Student: The target is a phage terminase small subunit from Bacillota: MSMSPEQKEVNKIIKNTIKEMQEVNTYKPQFDATVKIYAETQQIYNRAYKDFIISGGKMMEEYTNNSGFTNIRKTATYLAIENLRSDLVNYRNILGLTPLGLKKINDEMKAKKKTSKLTQVMSKNG

The starting binder is a nanobody: QVQLVESGGGLVQAGGSLRLSCGASGTTGIIFWMGWYRQASGKQRELVASINPNGFAVYADSVKGRFTISRDNAKNTVYLQMNSLKPEDTAVYYCKAPEIRGKRQDSYWGQGTQVTVSS

Here is the predicted structure of the unmutated complex.
Amino acid sequence: MSMSPEQKEVNKIIKNTIKEMQEVNTYKPQFDATVKIYAETQQIYNRAYKDFIISGGKMMEEYTNNSGFTNIRKTATYLAIENLRSDLVNYRNILGLTPLGLKKINDEMKAKKKTSKLTQVMSKNG
Amino acid sequence: QVQLVESGGGLVQAGGSLRLSCGASGTTGIIFWMGWYRQASGKQRELVASINPNGFAVYADSVKGRFTISRDNAKNTVYLQMNSLKPEDTAVYYCKAPEIRGKRQDSYWGQGTQVTVSS
Repeated sequence: MSMSPEQKEVNKIIKNTIKEMQEVNTYKPQFDATVKIYAETQQIYNRAYKDFIISGGKMMEEYTNNSGFTNIRKTATYLAIENLRSDLVNYRNILGLTPLGLKKINDEMKAKKKTSKLTQVMSKNG
Repeated sequence: QVQLVESGGGLVQAGGSLRLSCGASGTTGIIFWMGWYRQASGKQRELVASINPNGFAVYADSVKGRFTISRDNAKNTVYLQMNSLKPEDTAVYYCKAPEIRGKRQDSYWGQGTQVTVSS
């Protein structure tokens, strides 16, 4: 069976994401599962966002309850997109592809170097 | 009271290029996406392209590969680069930018800019 257009898009996102991570030195094979989940989530977002825009891009709608009181609520399509966007930001932070995520990974690498250097000095003196 | 101002329309020969821009001013809320629509005489207004803050674009099938939308988030400005123009691209082009303030969404349209493509 040939690969679906959705699977081809996911694979392209995986390749691009790994390239981005390599450019900022955050890539390790241990991230492959997270990269895959991120790419799948990004593909779903892309499709949902396209459908949202084609259908008019409405974020809010009126809802009148049985008592005749009218309220404002998020549309189902916008709510889905909002939730997917939140997940995507979180994944990009984990992968070091945001300023905050990159800083956190770099700070952890600095802490490891400091601990390793201390251990090395202690070994030489012992 | 968002104001959208389009520019860049005009008369061009088939195969030519135009670049439209649309700036949003007077914003007090959040503009989640911006886009371009067009309306040919006697037809309904149709989506041409839209773009979100992350740069993800949606294009109508009729313009894919010929038109490119881009966005400057800091200026709340959207651009439409139109290449390989055809007479069927002749229309008034409108910028759209829905603004969210609290739980309310208001959709603003520009006045439109005429694009005319002659054979």

Where do they meet?

Tutor: On a target helix bearing Tyr49, Phe52 and Ile53, and the stretch that follows, including Gly57, Met59 and Met60. The binder's CDR1 and CDR2 cover the helix, while CDR3 meets the methionines. Numbering is sequential along each chain. Every structure and outcome here is computed, and none is measured.

Student: Take phenylalanine in place of Trp33 and isoleucine in place of Phe56. Trp33 touches target Phe52 and Ile53 and hydrogen-bonds to the Gly57 backbone; Phe56 touches target Asn46 and Tyr49. Is this mutant predicted to bind worse than the start?

Tutor: No, they're comparable, so the start stays. Both new residues contact the helix, but hydrogen bonds to target Gly57 and Met60 disappear. The substitutions may offset each other.

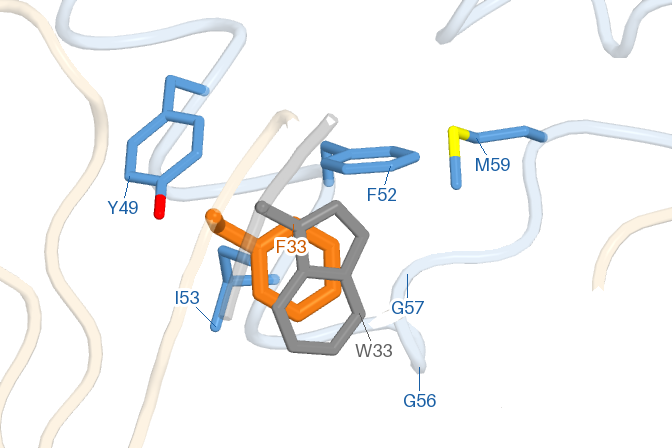
Phenylalanine (orange) in place of Trp33 (gray), with target residues including Tyr49, Phe52 and Ile53 in blue. These views use one predicted model apiece and draw its polar contacts as dashes; the text goes by what most predictions agree on, which may be fewer bonds.

Student: Now leucine in place of both Trp33 and Asn52, which rests against target Tyr49. Is predicted binding worse than for the running best?

Tutor: Yes, it is worse, and no reliable pose emerges. Leucine lacks tryptophan's broad ring and hydrogen-bond donor, though either substitution could be responsible.

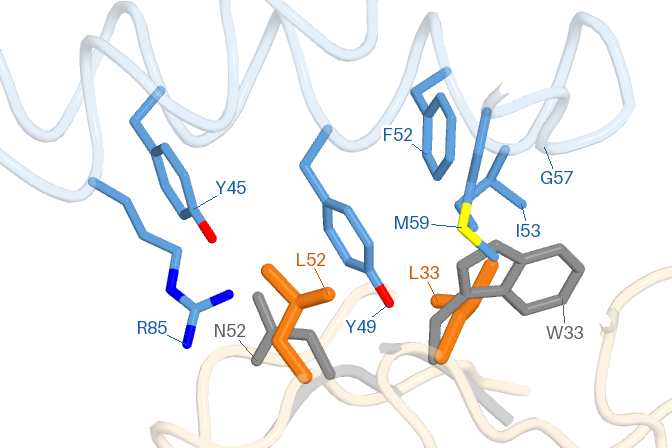
Leucine in place of Trp33 and Asn52, near target Tyr49, Phe52 and Ile53.

Student: Asn54 grazes target Arg85, and Ile100 lies against target Met59. Does threonine in place of Asn54, with leucine in place of Ile100, impair predicted binding?

Tutor: No, it improves it, and both carry forward. Thr54 makes no lasting contact, but Leu100 reaches target Met59 and Met60, and binder Lys103 also gains Met60. Leucine's shape may suit those flexible, nonpolar side chains, although its effect isn't isolated.

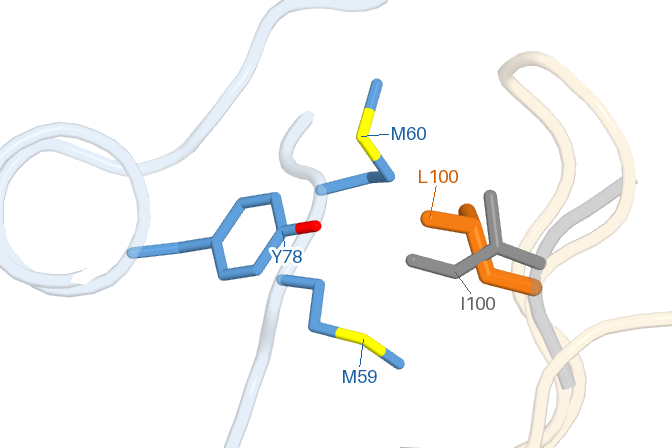
Leucine in place of Ile100, with target Met59, Met60 and Tyr78.

Student: Say we put serine in place of Asn52, against target Tyr49. Gain, loss, or no real change in predicted binding?

Tutor: No real change, so Asn52 stays. Target Tyr49 gains hydrogen bonds with binder Ser50 and the backbone at 51 and 52, while binder Val58 leaves target Ile53. Extra hydrogen bonds need not help, since they replace bonds to water.

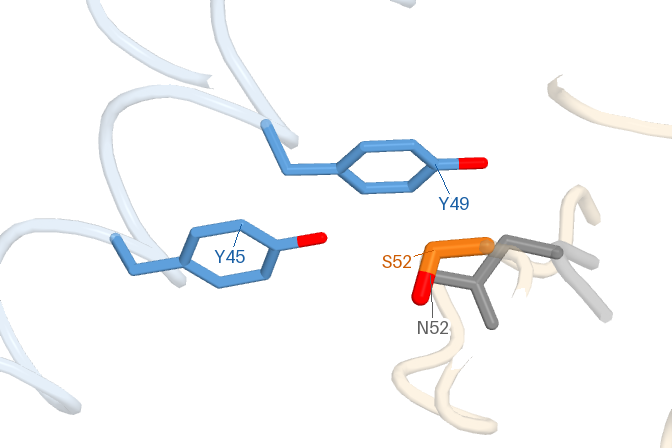
Serine in place of Asn52, with target Tyr45 and Tyr49.

Student: Ser50 touches target Ile53, and Pro98 touches target Met59. Is a mutant with valine in place of Ser50 and isoleucine in place of Pro98 predicted to bind worse?

Tutor: Yes, far worse, with no dependable placement. Valine may crowd the helix, or CDR3 may need proline's rigidity.

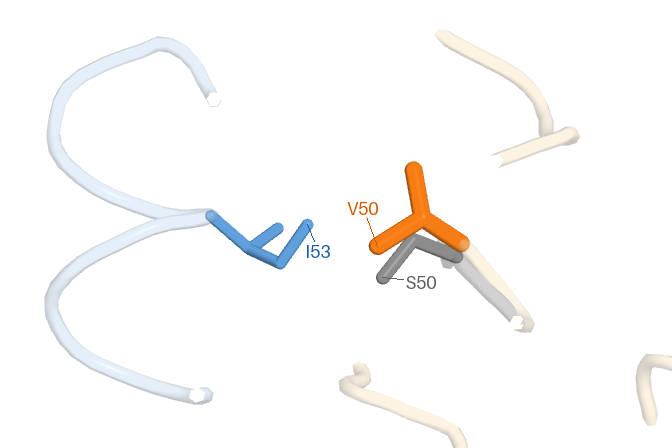
Valine in place of Ser50, overlaid on the earlier pose beside target Ile53.

Student: Consider tyrosine in place of Ser50, by target Ile53, and leucine in place of Phe56, by target Asn46 and Tyr49. Is modelled binding worse than for the running best?

Tutor: Yes, it is much worse, and the pose is uncertain. A ring may not fit where serine sits, though leucine could contribute.

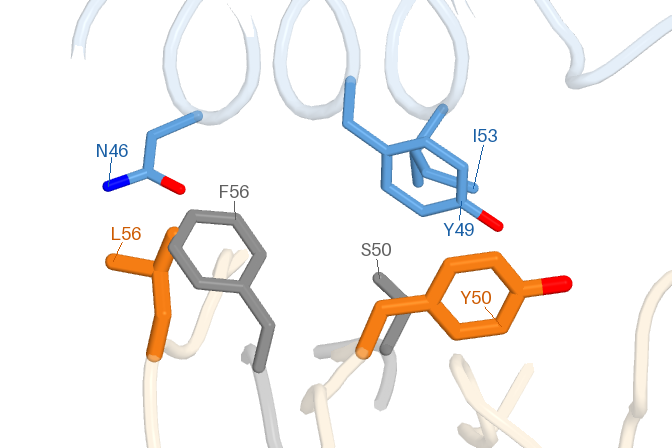
Tyrosine in place of Ser50 and leucine in place of Phe56, with target Asn46, Tyr49 and Ile53.

Student: Do glycine in place of Ser50 and proline in place of Asn52, which touch target Ile53 and Tyr49 respectively, impair predicted binding?

Tutor: Yes, severely, leaving no trustworthy contacts to read. Glycine loosens a backbone and proline constrains it, so either might distort CDR2.

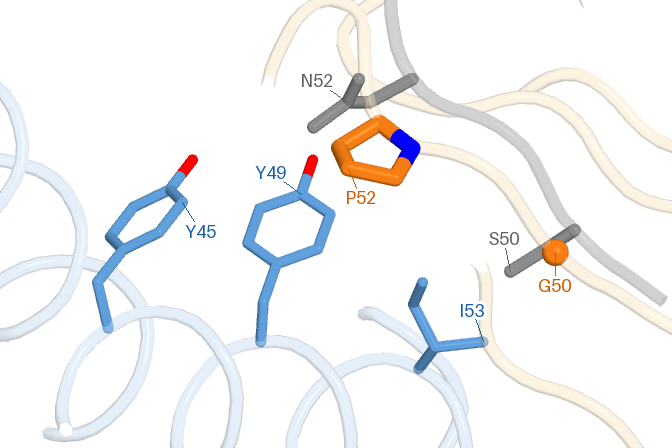
Glycine in place of Ser50 and proline in place of Asn52, with target Tyr45, Tyr49 and Ile53.

Student: Say we put lysine in place of Ile51, which only brushes target Tyr49. Predicted gain, loss, or no real change?

Tutor: A large loss, without a settled pose. So slight a contact doesn't explain it. This position usually faces a nanobody's core, where a charge would probably disturb the fold.

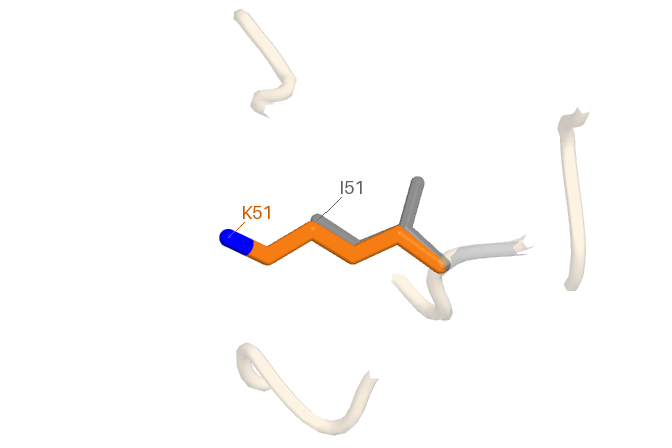
Lysine in place of Ile51, overlaid on the earlier pose, with no target residue close enough to draw.

Student: What about isoleucine in place of Phe56 alone, against target Asn46 and Tyr49? Is that mutant expected to bind worse?

Tutor: No, it's better, and becomes the running best. Ile56 keeps both contacts and adds target Tyr45. Target Tyr49 also gains contact with binder Trp33 and hydrogen bonds with binder Ser50 and the Asn52 backbone. The smaller side chain may let the helix settle closer. Its earlier pairing with Phe33, in a different background, may mask that benefit.

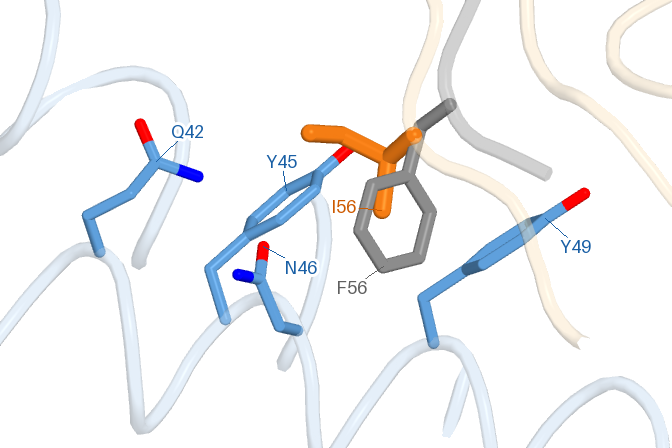
Isoleucine in place of Phe56, with target Gln42, Tyr45, Asn46 and Tyr49.

Student: Neither Pro53 nor Glu99 steadily touches the target. With threonine in place of Pro53 and arginine in place of Glu99, is predicted binding worse?

Tutor: Yes, it is far worse, with no convincing pose. Contacts don't explain this; perhaps the charge reversal unsettles CDR3.

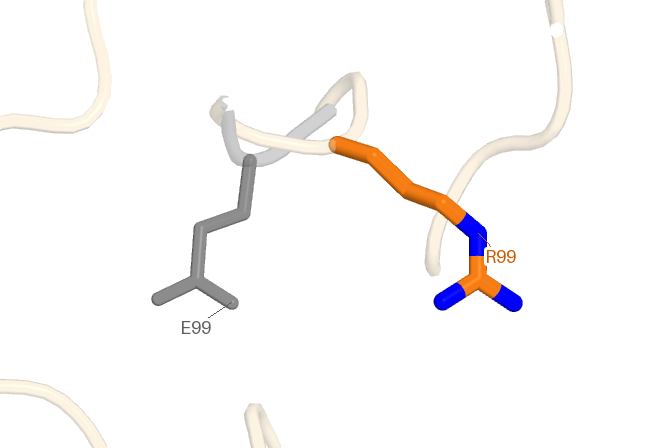
Arginine in place of Glu99, overlaid on the earlier pose, with no target residue close enough to draw.

Student: Leu100 touches target Met59 and Met60, while Arg101 has no stable target partner. Does valine in place of Leu100, with glutamate in place of Arg101, impair modelled binding?

Tutor: Yes, greatly, and the binder can't be reliably placed. Valine may be too short for the methionines, or the reversed charge may alter the loop.

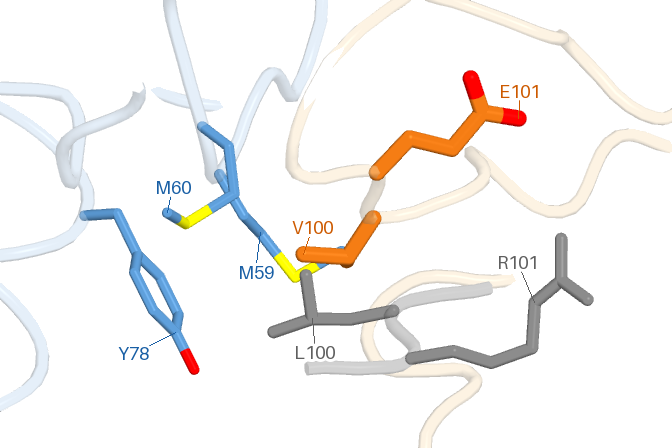
Valine in place of Leu100 and glutamate in place of Arg101, overlaid on the earlier pose with target Met59, Met60 and Tyr78.

Student: Trp33 now meets target Tyr49, Phe52, Ile53 and Gly57; Lys103 meets target Met60 and Ile72. Say we put methionine in place of Trp33 and phenylalanine in place of Lys103. Gain, loss, or no real change?

Tutor: A large predicted loss, with the pose unresolved. Losing tryptophan's ring and its hydrogen bond is a plausible cause, but Phe103 isn't ruled out.

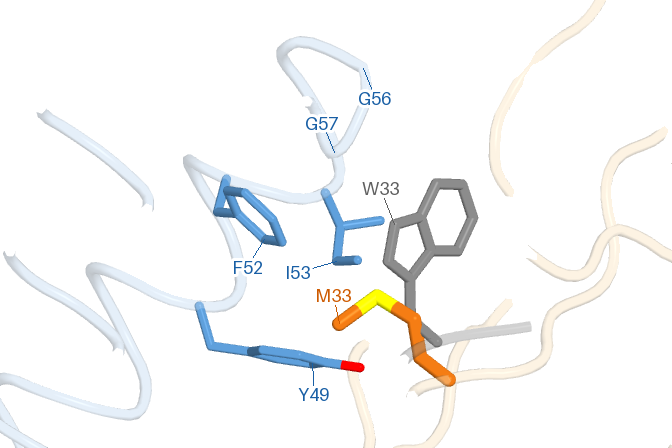
Methionine in place of Trp33, with target Tyr49, Phe52, Ile53 and Gly57.

Student: The backbone of Ile51 now hydrogen-bonds to target Tyr49. Is a mutant with threonine in place of Ile51, plus valine in place of Leu100 beside the target methionines, predicted to bind worse?

Tutor: Yes, far worse, and no clear pose forms. Valine at 100 is shared with another poor mutant, which makes it suspect, but threonine might also weaken the core beneath CDR2.

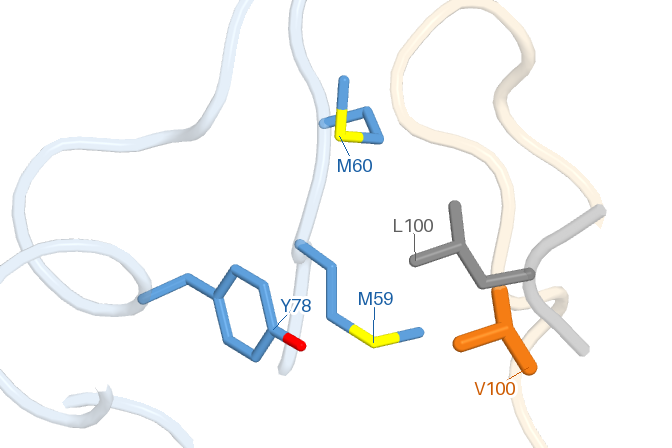
Valine in place of Leu100, overlaid on the earlier pose with target Met59, Met60 and Tyr78.

Student: Take threonine in place of Pro53, which lacks a steady contact, and serine in place of Lys103, which touches target Met60 and Ile72. Is predicted binding worse than for the running best?

Tutor: No, it is better, and both are kept. Thr53 just reaches target Arg85, and Ser103 skims target Glu62. Target Met60 loses its contact with binder Leu100 and its hydrogen bond with binder Gln105, so contacts don't explain the gain. It does suggest that Arg99 drives the loss in the earlier Thr53 mutant.

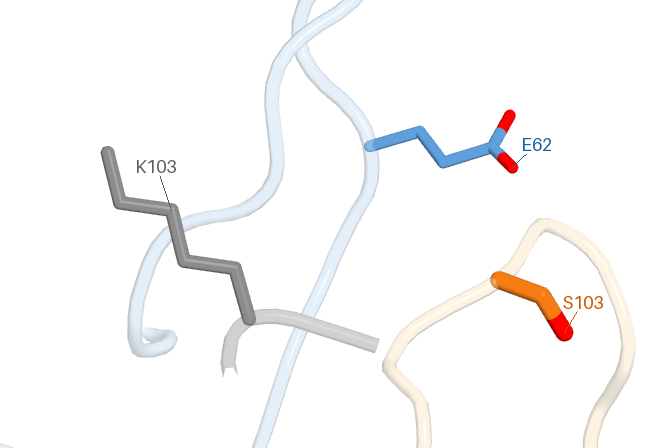
Serine in place of Lys103 near target Glu62, with the old binder overlaid on the new pose.

Student: Asn52 now hydrogen-bonds to target Tyr45 and, through its backbone, target Tyr49; Pro98 still touches target Met59. Does serine in place of both impair predicted binding?

Tutor: Yes, sharply, with no credible pose. Serine at 52 alone is tolerated in an earlier background, so losing the proline is the likelier cause, though the bond to target Tyr45 may now matter.

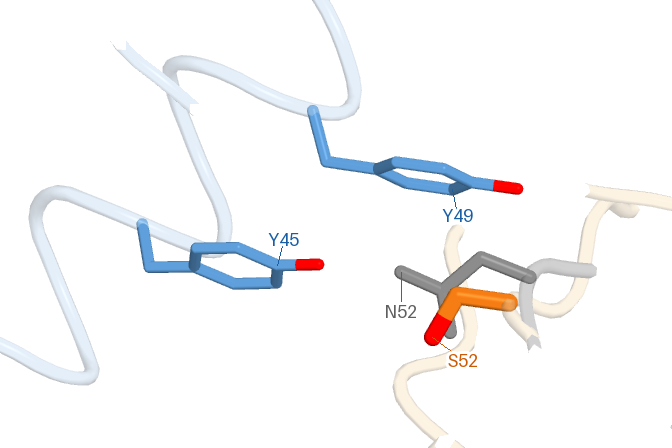
Serine in place of Asn52, beside target Tyr45 and Tyr49.

Student: Say we put glutamate in place of Asn52, by those same tyrosines, and tryptophan in place of Asp106, which forms a salt bridge with target Lys58. Predicted gain, loss, or no real change?

Tutor: Gain, and both carry forward. Glu52 lies against both tyrosines, hydrogen-bonds to target Tyr45 and forms a salt bridge with target Arg85. That arginine also gains contact with binder Phe32 and a hydrogen bond with binder Thr53, while Leu100 regains target Met60. Trp106 has no steady contact, so the network around the arginine probably outweighs the lost bridge, though neither substitution appears alone.

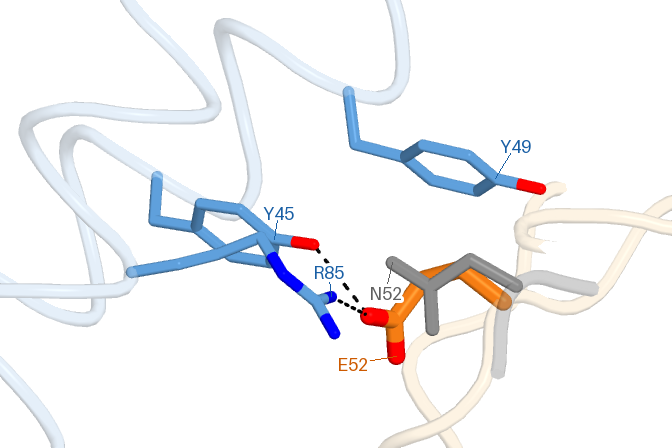
Glutamate in place of Asn52, with target Tyr45, Tyr49 and Arg85.

Student: Which design is best overall?

Tutor: That one, carrying Glu52, Thr53, Thr54, Ile56, Leu100, Ser103 and Trp106. It has a confidently modelled interface and is predicted to bind far better than the start: QVQLVESGGGLVQAGGSLRLSCGASGTTGIIFWMGWYRQASGKQRELVASIETTGIAVYADSVKGRFTISRDNAKNTVYLQMNSLKPEDTAVYYCKAPELRGSRQWSYWGQGTQVTVSS

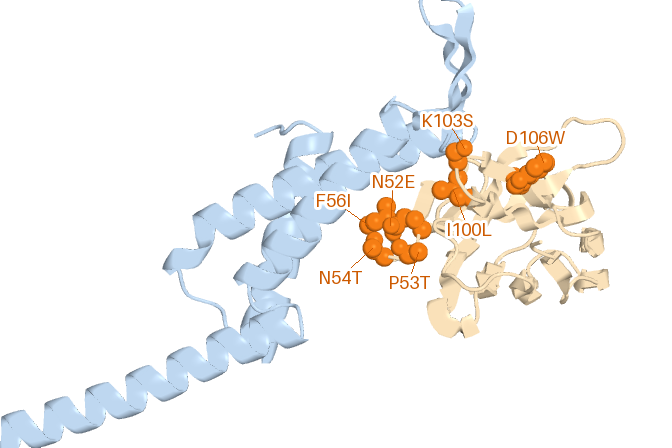
The final complex, with the target pale blue, the binder pale orange and side chains that differ from the start as orange spheres.

Student: So what does this target want from a binder?

Tutor: The predictions favor aromatic residues at the centre: binder Phe32 and Trp33 cover target Tyr49 and Phe52, with the tryptophan bonding to the target's Gly57 backbone. In CDR2 they favor a small, polar serine at 50, isoleucine at 56 against target Tyr45, and probably glutamate at 52 and threonine at 53 to engage target Arg85. In CDR3, Pro98 and Leu100 supply nonpolar contact along the target's methionine pair, while Gln105 hydrogen-bonds to the backbone there.

They disfavor lysine at binder position 51, however little Ile51 touches the target. They also argue against leucine or methionine at 33, replacing Ser50 or Pro98, valine at 100, and charge reversals at 99 or 101, although those warnings all rest on paired substitutions.